# Designing an antibody against a PilZ domain protein

How does an antibody grip a surface crowded with positive charge? The site in question, on a PilZ domain-containing protein from an unclassified Methylobacterium, is a loop rich in arginine and lysine, together with neighbouring strands. These side chains offer charged tips and long, greasy stems, while the backbone offers hydrogen bonds. Any polar group buried here must find a partner to repay the water it loses.

Target sequence, possibly one domain of the protein: MTERRNLPRKRVLKAAKIIFSHGGSVMDCTVRNVSNAGAKLTLPSSVGVPETFTLVIEADGTQHACKLIRRESEAVGVQFVSSLT

Starting antibody Fv: VH: DVQLQESGPSLVKPSQTLSLTCSVTGDLVSRDFWSWIRKFPGNRLEYMGYVDDGGNTEYNPSLKSRISITRDTSKNQYYLDLNSVTTEDTATYYCANQDLDYWGQGTLVTVSA VL: DIVLTQSPATLSVTPGNSVSLSCRASQSVDISVHWYQQKSHESPRLLIKAAKILNSGIPSRFSGSGSGTDFTLSINSVETEDFGMYFCQQIDDGKDTFGGGTKLEIK

Predicted structure:
Amino acid sequence: MTERRNLPRKRVLKAAKIIFSHGGSVMDCTVRNVSNAGAKLTLPSSVGVPETFTLVIEADGTQHACKLIRRESEAVGVQFVSSLT
Amino acid sequence: DVQLQESGPSLVKPSQTLSLTCSVTGDLVSRDFWSWIRKFPGNRLEYMGYVDDGGNTEYNPSLKSRISITRDTSKNQYYLDLNSVTTEDTATYYCANQDLDYWGQGTLVTVSA
Amino acid sequence: DIVLTQSPATLSVTPGNSVSLSCRASQSVDISVHWYQQKSHESPRLLIKAAKILNSGIPSRFSGSGSGTDFTLSINSVETEDFGMYFCQQIDDGKDTFGGGTKLEIK
């Protein structure tokens, strides 16, 4: 048995920003699902999304330090690196 | 491209369980969220719930006492069970992916004595 | 529950004219609205994502606008293939709701 404790993922649709290059670069994206451990983000093109960045949720200002774990043409999967133990 | 197809009975008796299958091709059921939506006579749509990529579920609160969404990743299918149906559950049932940009063709289920 | 109120319920239009369809949420949903077209005997077709993003393969005569509580789908120069039902949906982790729909029909 490949037993896992998968964290539930909330199905959402939230505007967000990908911030990188020491705060000098910004890309718009949409959060499509989120858990305590990570998220799926969609955007017009994943080209240029760096391996690490800050994600800012526009509605409430929530920030996550992120590591890119999956890249598709219009989506990225990310792991939150600073919000988990 | 992702393709979804609903299958199951077209007629169910009151008090029985409505059971539907969604067969998915072009993507793995384990990689996405998978939804059930229904459309009542009169063009009213209702979001029923989803199973996430880890097998966890979230249901419409109006249905949560009667609904179960499950999956079988080895068959690349996911399922709807709706218990204790009444004639008010007569609807066209759709399966769809997380982003709701791929839908099945829909299957009409009539609940009638 | 978040109620989405679509108006008008029916909109009669001559092809070539432009129309706007309204979706109003009972409380703020920020940008969390999708728009769909559904023709008779077809599945819903996603037109607009997140209030204003045109879905791939959708003609540019469709556009969406709004945030918070008031959302609009616009069709510039309606074509004969555009007739059918239009629905808005708010996305809320299984508590999603749909509007009652607007029927777009030939005048």

All structures and outcomes here are computed, and none has been tested by experiment. H: and L: mark the antibody's heavy and light chains, each numbered sequentially; residues without a prefix belong to the target. Each variant is built on and compared with the reference, the best design so far.

## Variant 1

Problem: What follows from H:Q98→R / L:I53→Q, in CDR-H3 and CDR-L2?

Solution: The variant comes out far behind in the prediction. H:Q98 lies against R11 and R32 and hydrogen-bonds to N33. Arginine keeps these contacts but brings its positive charge close to both target arginines, so repulsion is a likely cause. L:53 only grazes T30 with either side chain, though its share is not isolated.

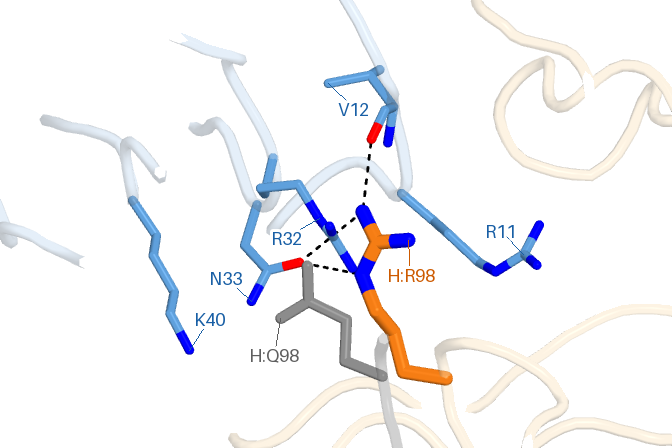
H:Q98→R near R11, R32 and N33, with the old side chain gray, the new one orange and target residues blue. Only one of the repeated predictions is pictured each time, with dashes for its possible hydrogen bonds; a bond that most other predictions lack is treated as absent in the text.

## Variant 2

Problem: How does L:D93→S, in CDR-L3, fare by itself?

Solution: Predicted binding is improved, and this becomes the reference. Both residues rest against K10 and pair backbone to backbone with R11. The aspartate's side-chain bond to the R11 backbone disappears, but the serine's backbone and framework residue H:Y47 gain hydrogen bonds to the R11 side chain. A small, neutral residue may let that arginine settle better.

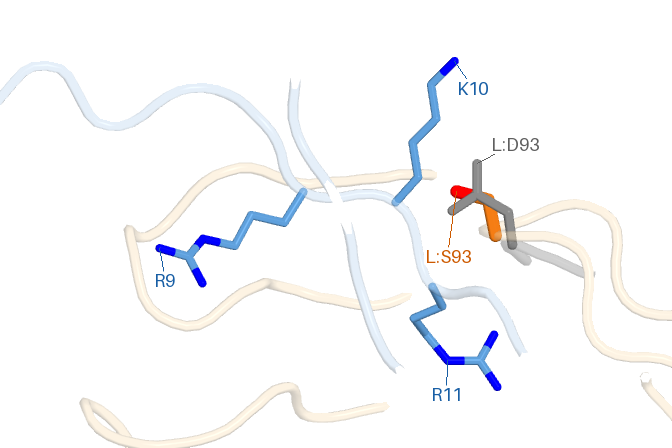
L:D93→S beside R9, K10 and R11.

## Variant 3

Problem: What happens when CDR-H2 takes H:Y50→W / H:D53→L?

Solution: Predicted binding is sharply reduced, and no reliable pose emerges. In the reference, H:Y50 lies against R11 and hydrogen-bonds to the backbone of R9 and R11, while H:D53 forms a salt bridge with R9. Tryptophan lacks the hydroxyl and leucine the charge, so either loss could matter.

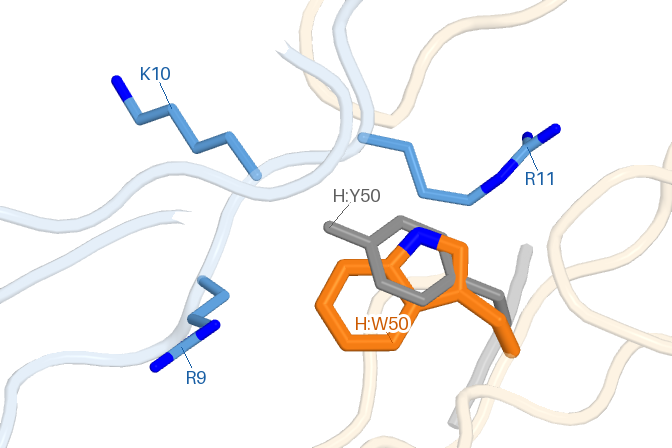
H:Y50→W with R9, K10 and R11.

## Variant 4

Problem: What is the effect of H:D52→E / L:I31→M, in CDR-H2 and CDR-L1?

Solution: This pair falls behind in the prediction. The longer acid preserves the hydrogen bond from H:52 to the R9 backbone. Methionine, however, gives up the isoleucine's packing against K14 and A15 and only brushes L13. That is the more visible loss, although the swaps are not tested separately.

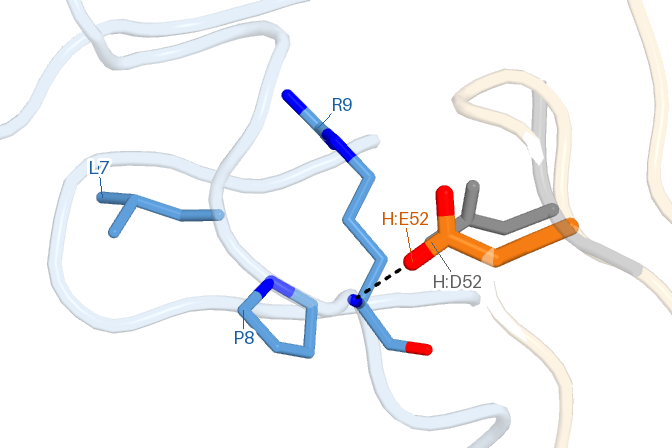
H:D52→E alongside L7, P8 and R9.

## Variant 5

Problem: Where does H:F33→Y / L:A50→Y, in CDR-H1 and CDR-L2, leave the design?

Solution: It lands far behind in the prediction, without a dependable binding pose. In the reference, H:F33 nestles among R9, R11 and N33, and L:A50 touches L13. Either the added hydroxyl or the new ring could crowd the interface.

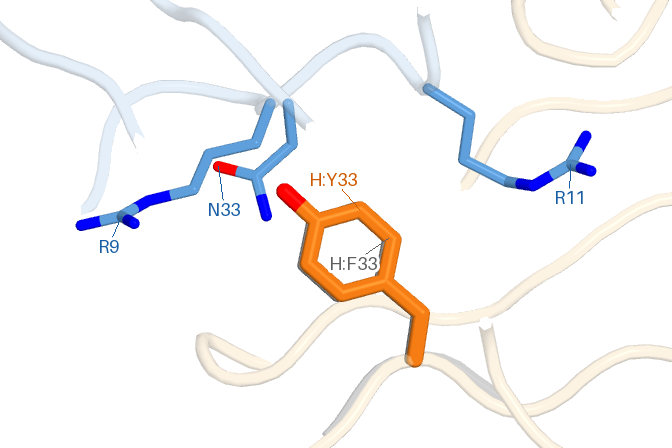
H:F33→Y laid onto the earlier design's pose, with R9, R11 and N33.

## Variant 6

Problem: What does the single CDR-H2 swap H:Y50→H do?

Solution: It reduces predicted binding. Histidine still lies against R11 but makes none of the tyrosine's hydrogen bonds to the R9 and R11 backbone, and the salt bridge from H:D53 to R9 also goes. A new bridge from H:D99 to K40 does not compensate. The shorter ring probably cannot reach where the tyrosine hydroxyl does.

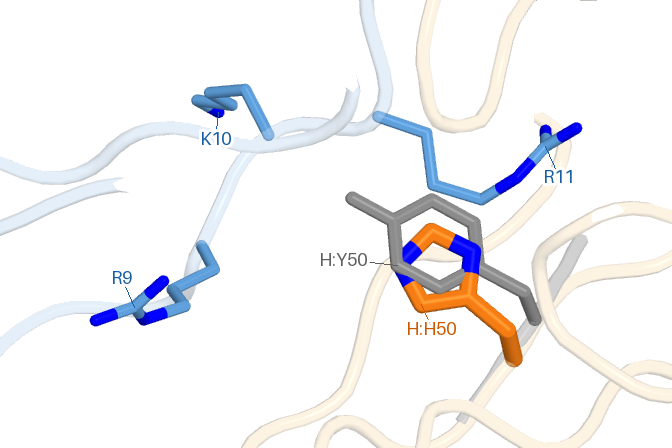
H:Y50→H next to R9, K10 and R11.

## Variant 7

Problem: How does H:Y50→K / L:S32→Y, in CDR-H2 and CDR-L1, compare with the reference?

Solution: Predicted binding is greatly reduced, and the pose is uncertain. Lysine replaces the ring beside R11 with a like charge. Tyrosine adds bulk where the small L:S32 touches L13 and hydrogen-bonds to its backbone. Repulsion and crowding are both plausible.

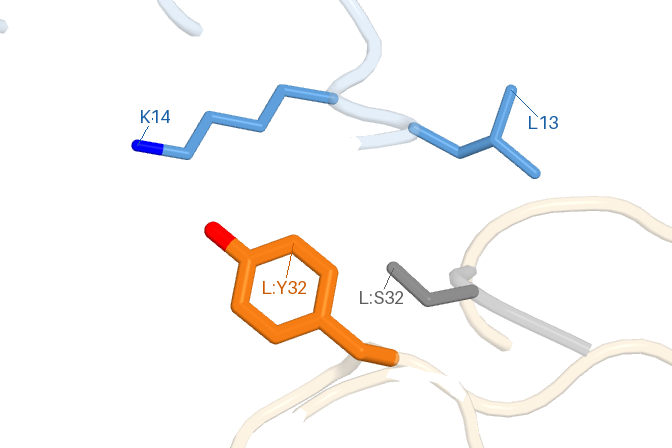
L:S32→Y near L13 and K14.

## Variant 8

Problem: What comes of H:Y50→N / L:I31→V, in CDR-H2 and CDR-L1?

Solution: The variant comes out behind in the prediction. Asparagine hardly reaches R11 and loses the tyrosine's bonds to the target backbone, although H:E58 picks up a bond to the R11 backbone. Valine keeps contact with A15 but not K14. Both replacements may be too short.

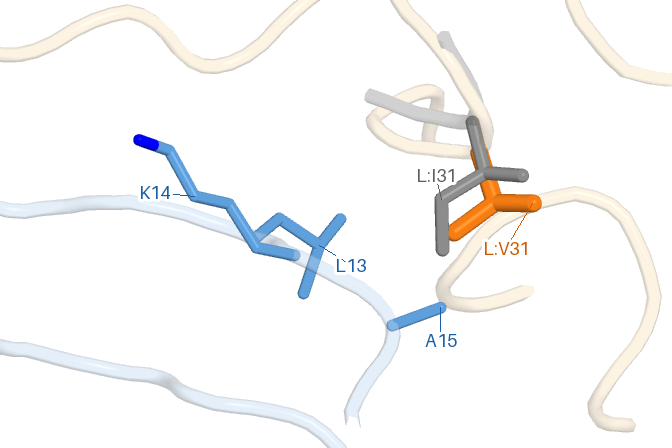
L:I31→V with L13, K14 and A15.

## Variant 9

Problem: How does the prediction respond to H:Q98→N / L:S93→D, in CDR-H3 and CDR-L3?

Solution: Predicted binding is reduced. H:N98 trades the glutamine's bond to the R32 backbone for bonds to R11 and N33. Restoring L:D93 reverses the swap of variant 2, and the bond from H:Y47 to R11 vanishes. That reversal could explain the setback, leaving the asparagine's effect unclear.

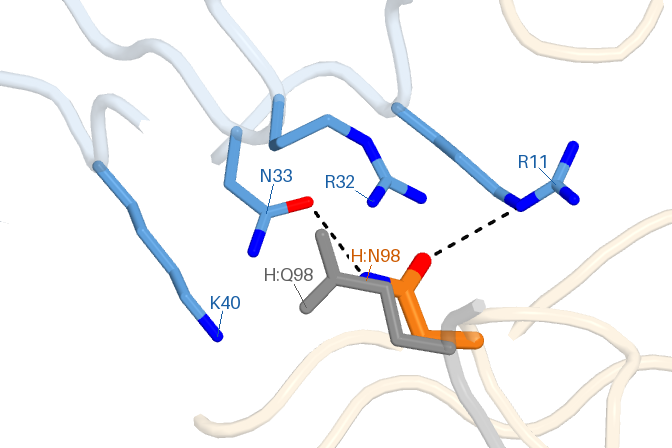
H:Q98→N among R11, R32, N33 and K40.

## Variant 10

Problem: What results from H:Y50→L / H:D53→F, both in CDR-H2?

Solution: The design drops far behind in the prediction and has no trustworthy pose. Neither hydrophobic side chain can supply the tyrosine's hydrogen bonds or the aspartate's salt bridge to R9. As in variant 3, greasy contact seems a poor substitute for these polar interactions.

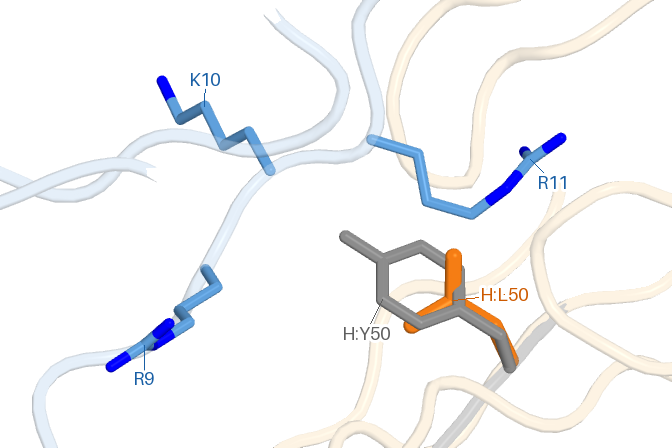
H:Y50→L laid onto the earlier design's pose, with R9, K10 and R11.

## Variant 11

Problem: What does H:L100→F / L:S93→N, in CDR-H3 and CDR-L3, bring?

Solution: It brings a large reduction in predicted binding. Phenylalanine presses on R11, which the leucine only skims, and asparagine adds a bond to the R11 backbone. Meanwhile, L:I91 loses contact with R11 and L:I31 with K14. Crowding around R11 is possible, but the contacts do not explain so large a drop.

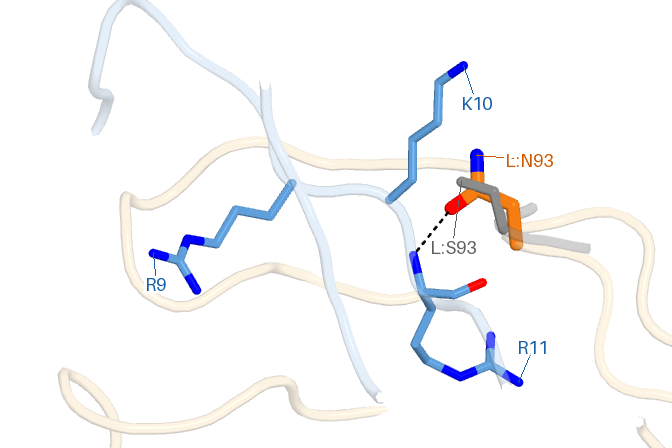
L:S93→N beside R9, K10 and R11.

## Variant 12

Problem: How does L:D30→E / L:S93→A, in CDR-L1 and CDR-L3, perform?

Solution: Predicted binding is essentially unchanged, so the reference stays. L:E30 still touches A59 and adds a salt bridge to K14, with no evident net benefit. Alanine retains all the serine's contacts with K10 and R11, suggesting that L:93 needs no hydroxyl.

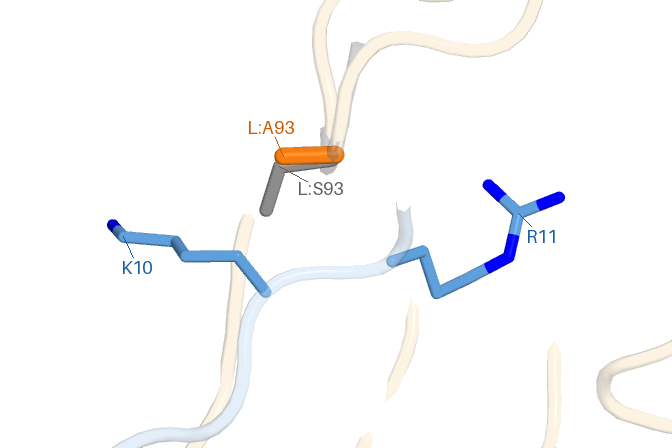
L:S93→A with K10 and R11.

## Variant 13

Problem: What happens with H:Q98→E / L:S32→A, in CDR-H3 and CDR-L1?

Solution: The variant comes out ahead in the prediction, and both swaps enter the reference. Glutamate gives up the bond to the R32 backbone but hydrogen-bonds to N33 and forms a salt bridge with K40. L:A32 stays against L13 without the serine's hydrogen bond, while the H:D53 bridge to R9 and the L:A50 contact with L13 lapse. Charge matching at H:98 is a plausible explanation, consistent with variant 1, but neither swap is isolated.

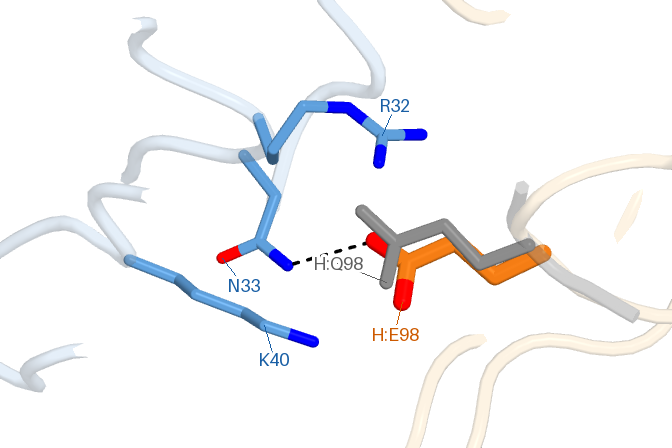
H:Q98→E near R32, N33 and K40.

## Variant 14

Problem: What is the outcome of H:F33→W / L:D92→A, in CDR-H1 and CDR-L3?

Solution: Predicted binding is strongly reduced. Tryptophan keeps the phenylalanine's contacts and also reaches K10, but H:Y47 and L:S93 lose hydrogen bonds to R11, and L:S93 leaves K10. The larger ring may displace the target loop. L:92 has little contact either way, yet losing its negative charge could also count.

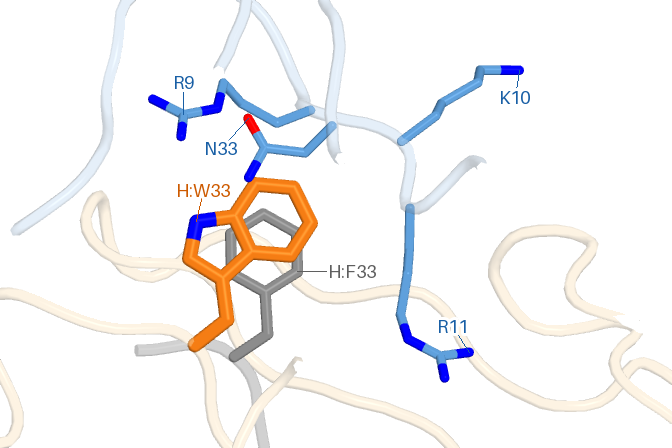
H:F33→W with R9, K10, R11 and N33.

## Variant 15

Problem: How does the design fare with L:D30→G / L:H34→E, both in CDR-L1?

Solution: Predicted binding is improved, making this the new reference. Glycine gives up only glancing contacts with K14, A15 and A59, and L:E34 lies against L13 as the histidine does. Elsewhere, H:E98 gains packing against R11 and bonds through its own backbone to R11 and R32, while L:S93 loses a bond to R11. Moving a negative charge inward or loosening the loop may help, but the direct contacts do not settle why.

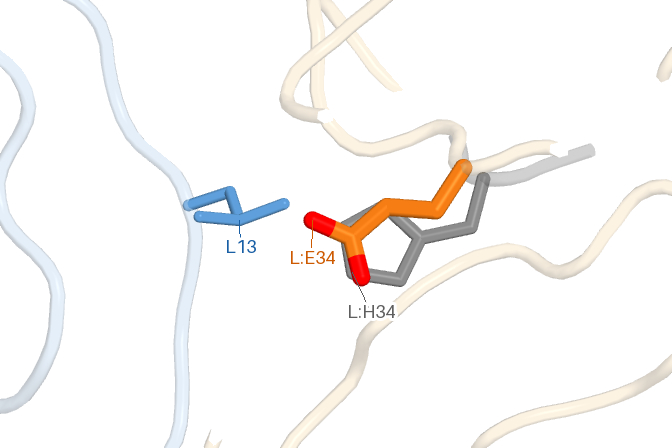
L:H34→E beside L13.

## Variant 16

Problem: What follows when CDR-H2 carries H:D52→W / H:N56→L?

Solution: The pair finishes far behind in the prediction. Tryptophan lies against P8 and R9 but loses the aspartate's hydrogen bond to the R9 backbone; leucine simply keeps the contact with P8. H:E98 also loses packing against R11 and R32, which hints at a wider shift. A new salt bridge from L:E34 to R32 does not offset this.

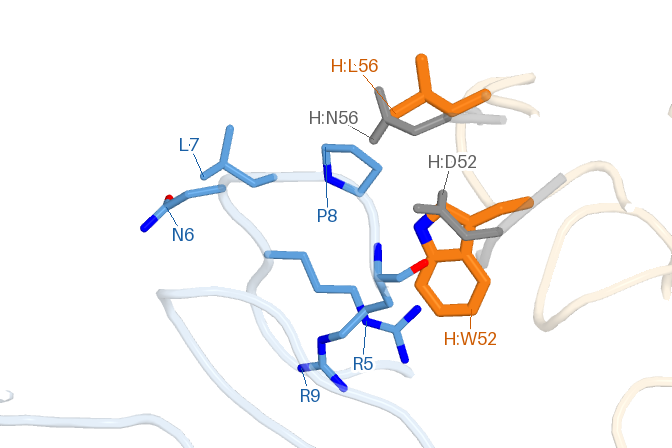
H:D52→W / H:N56→L along target residues R5 to R9.

## Variant 17

Problem: What is the effect of H:Y50→F / H:E98→Y, in CDR-H2 and CDR-H3?

Solution: Predicted binding is reduced by a wide margin. H:F50 stays against R11 but, lacking the hydroxyl, cannot bond to the R9 and R11 backbone. H:Y98 packs against R11, R32 and N33 but forfeits the glutamate's links to N33 and K40. New salt bridges from H:D99 to K40 and L:E34 to R32 do not rescue it, and either swap may be responsible.

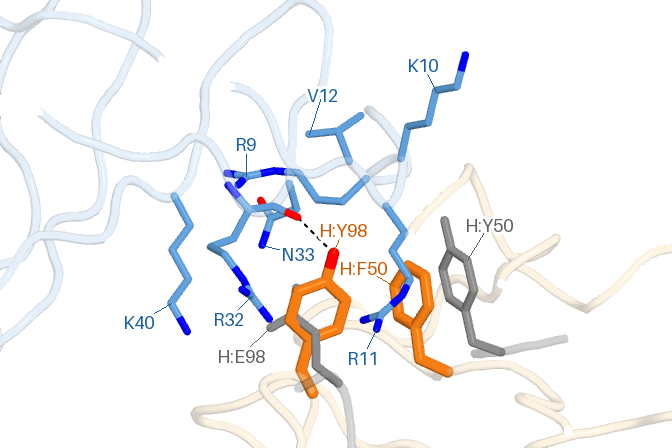
H:Y50→F / H:E98→Y with R9 to V12, R32, N33 and K40.

## Variant 18

Problem: How does H:Y50→H, in CDR-H2, fare on the current reference?

Solution: It again comes out behind in the prediction. Histidine retains contact with R11 but loses the hydrogen bonds to the R9 and R11 backbone. The same result in a second background strengthens the inference that the tyrosine's reach and hydroxyl matter.

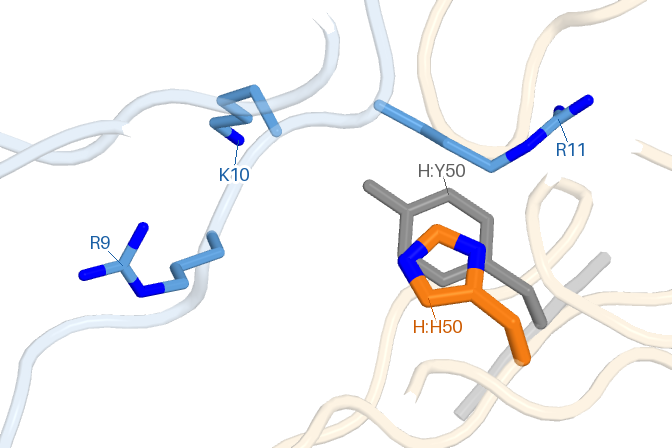
H:Y50→H near R9, K10 and R11.

## What this target wants from a binder

The best design is variant 15, carrying H:Q98→E / L:D30→G / L:S32→A / L:H34→E / L:D93→S. It comes out far ahead of the start in the prediction, with a confidently modelled interface.

Final sequence: VH: DVQLQESGPSLVKPSQTLSLTCSVTGDLVSRDFWSWIRKFPGNRLEYMGYVDDGGNTEYNPSLKSRISITRDTSKNQYYLDLNSVTTEDTATYYCANEDLDYWGQGTLVTVSA VL: DIVLTQSPATLSVTPGNSVSLSCRASQSVGIAVEWYQQKSHESPRLLIKAAKILNSGIPSRFSGSGSGTDFTLSINSVETEDFGMYFCQQIDSGKDTFGGGTKLEIK

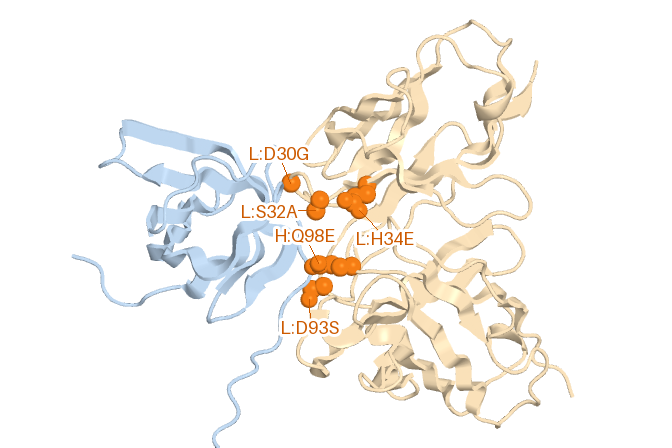
The final complex, with the target pale blue, the binder pale orange and side chains that differ from the start shown as orange spheres.

The predictions favor an interface centred on R11, enclosed by H:F33, H:Y47, H:Y50, H:L100 and L:I91, and paired with the acid L:D96. Tyrosine at H:50 has the clearest support: it both packs and bonds to the target backbone, and every variant replacing it falls behind. L:93 is best kept small and neutral, as serine or probably alanine, with its backbone bonded to that of R11.

Around this centre, the predictions favor acids with specific partners: H:E98 for N33 and K40, H:D99 for R32, and H:D52 for the R9 backbone. The patch from L13 to A15 is covered by isoleucine at L:31, alanine at L:32 and glutamate at L:34, though the evidence for these comes only from paired swaps.

Paired swaps likewise argue against positive charge at H:50 or H:98, larger rings at H:33, added bulk at H:100, L:32 or L:50, and hydrophobic replacements for the polar residues of CDR-H2. Extra contacts alone do not improve predicted binding; the favored designs match the target's charge while preserving hydrogen bonds to the backbone of its loop.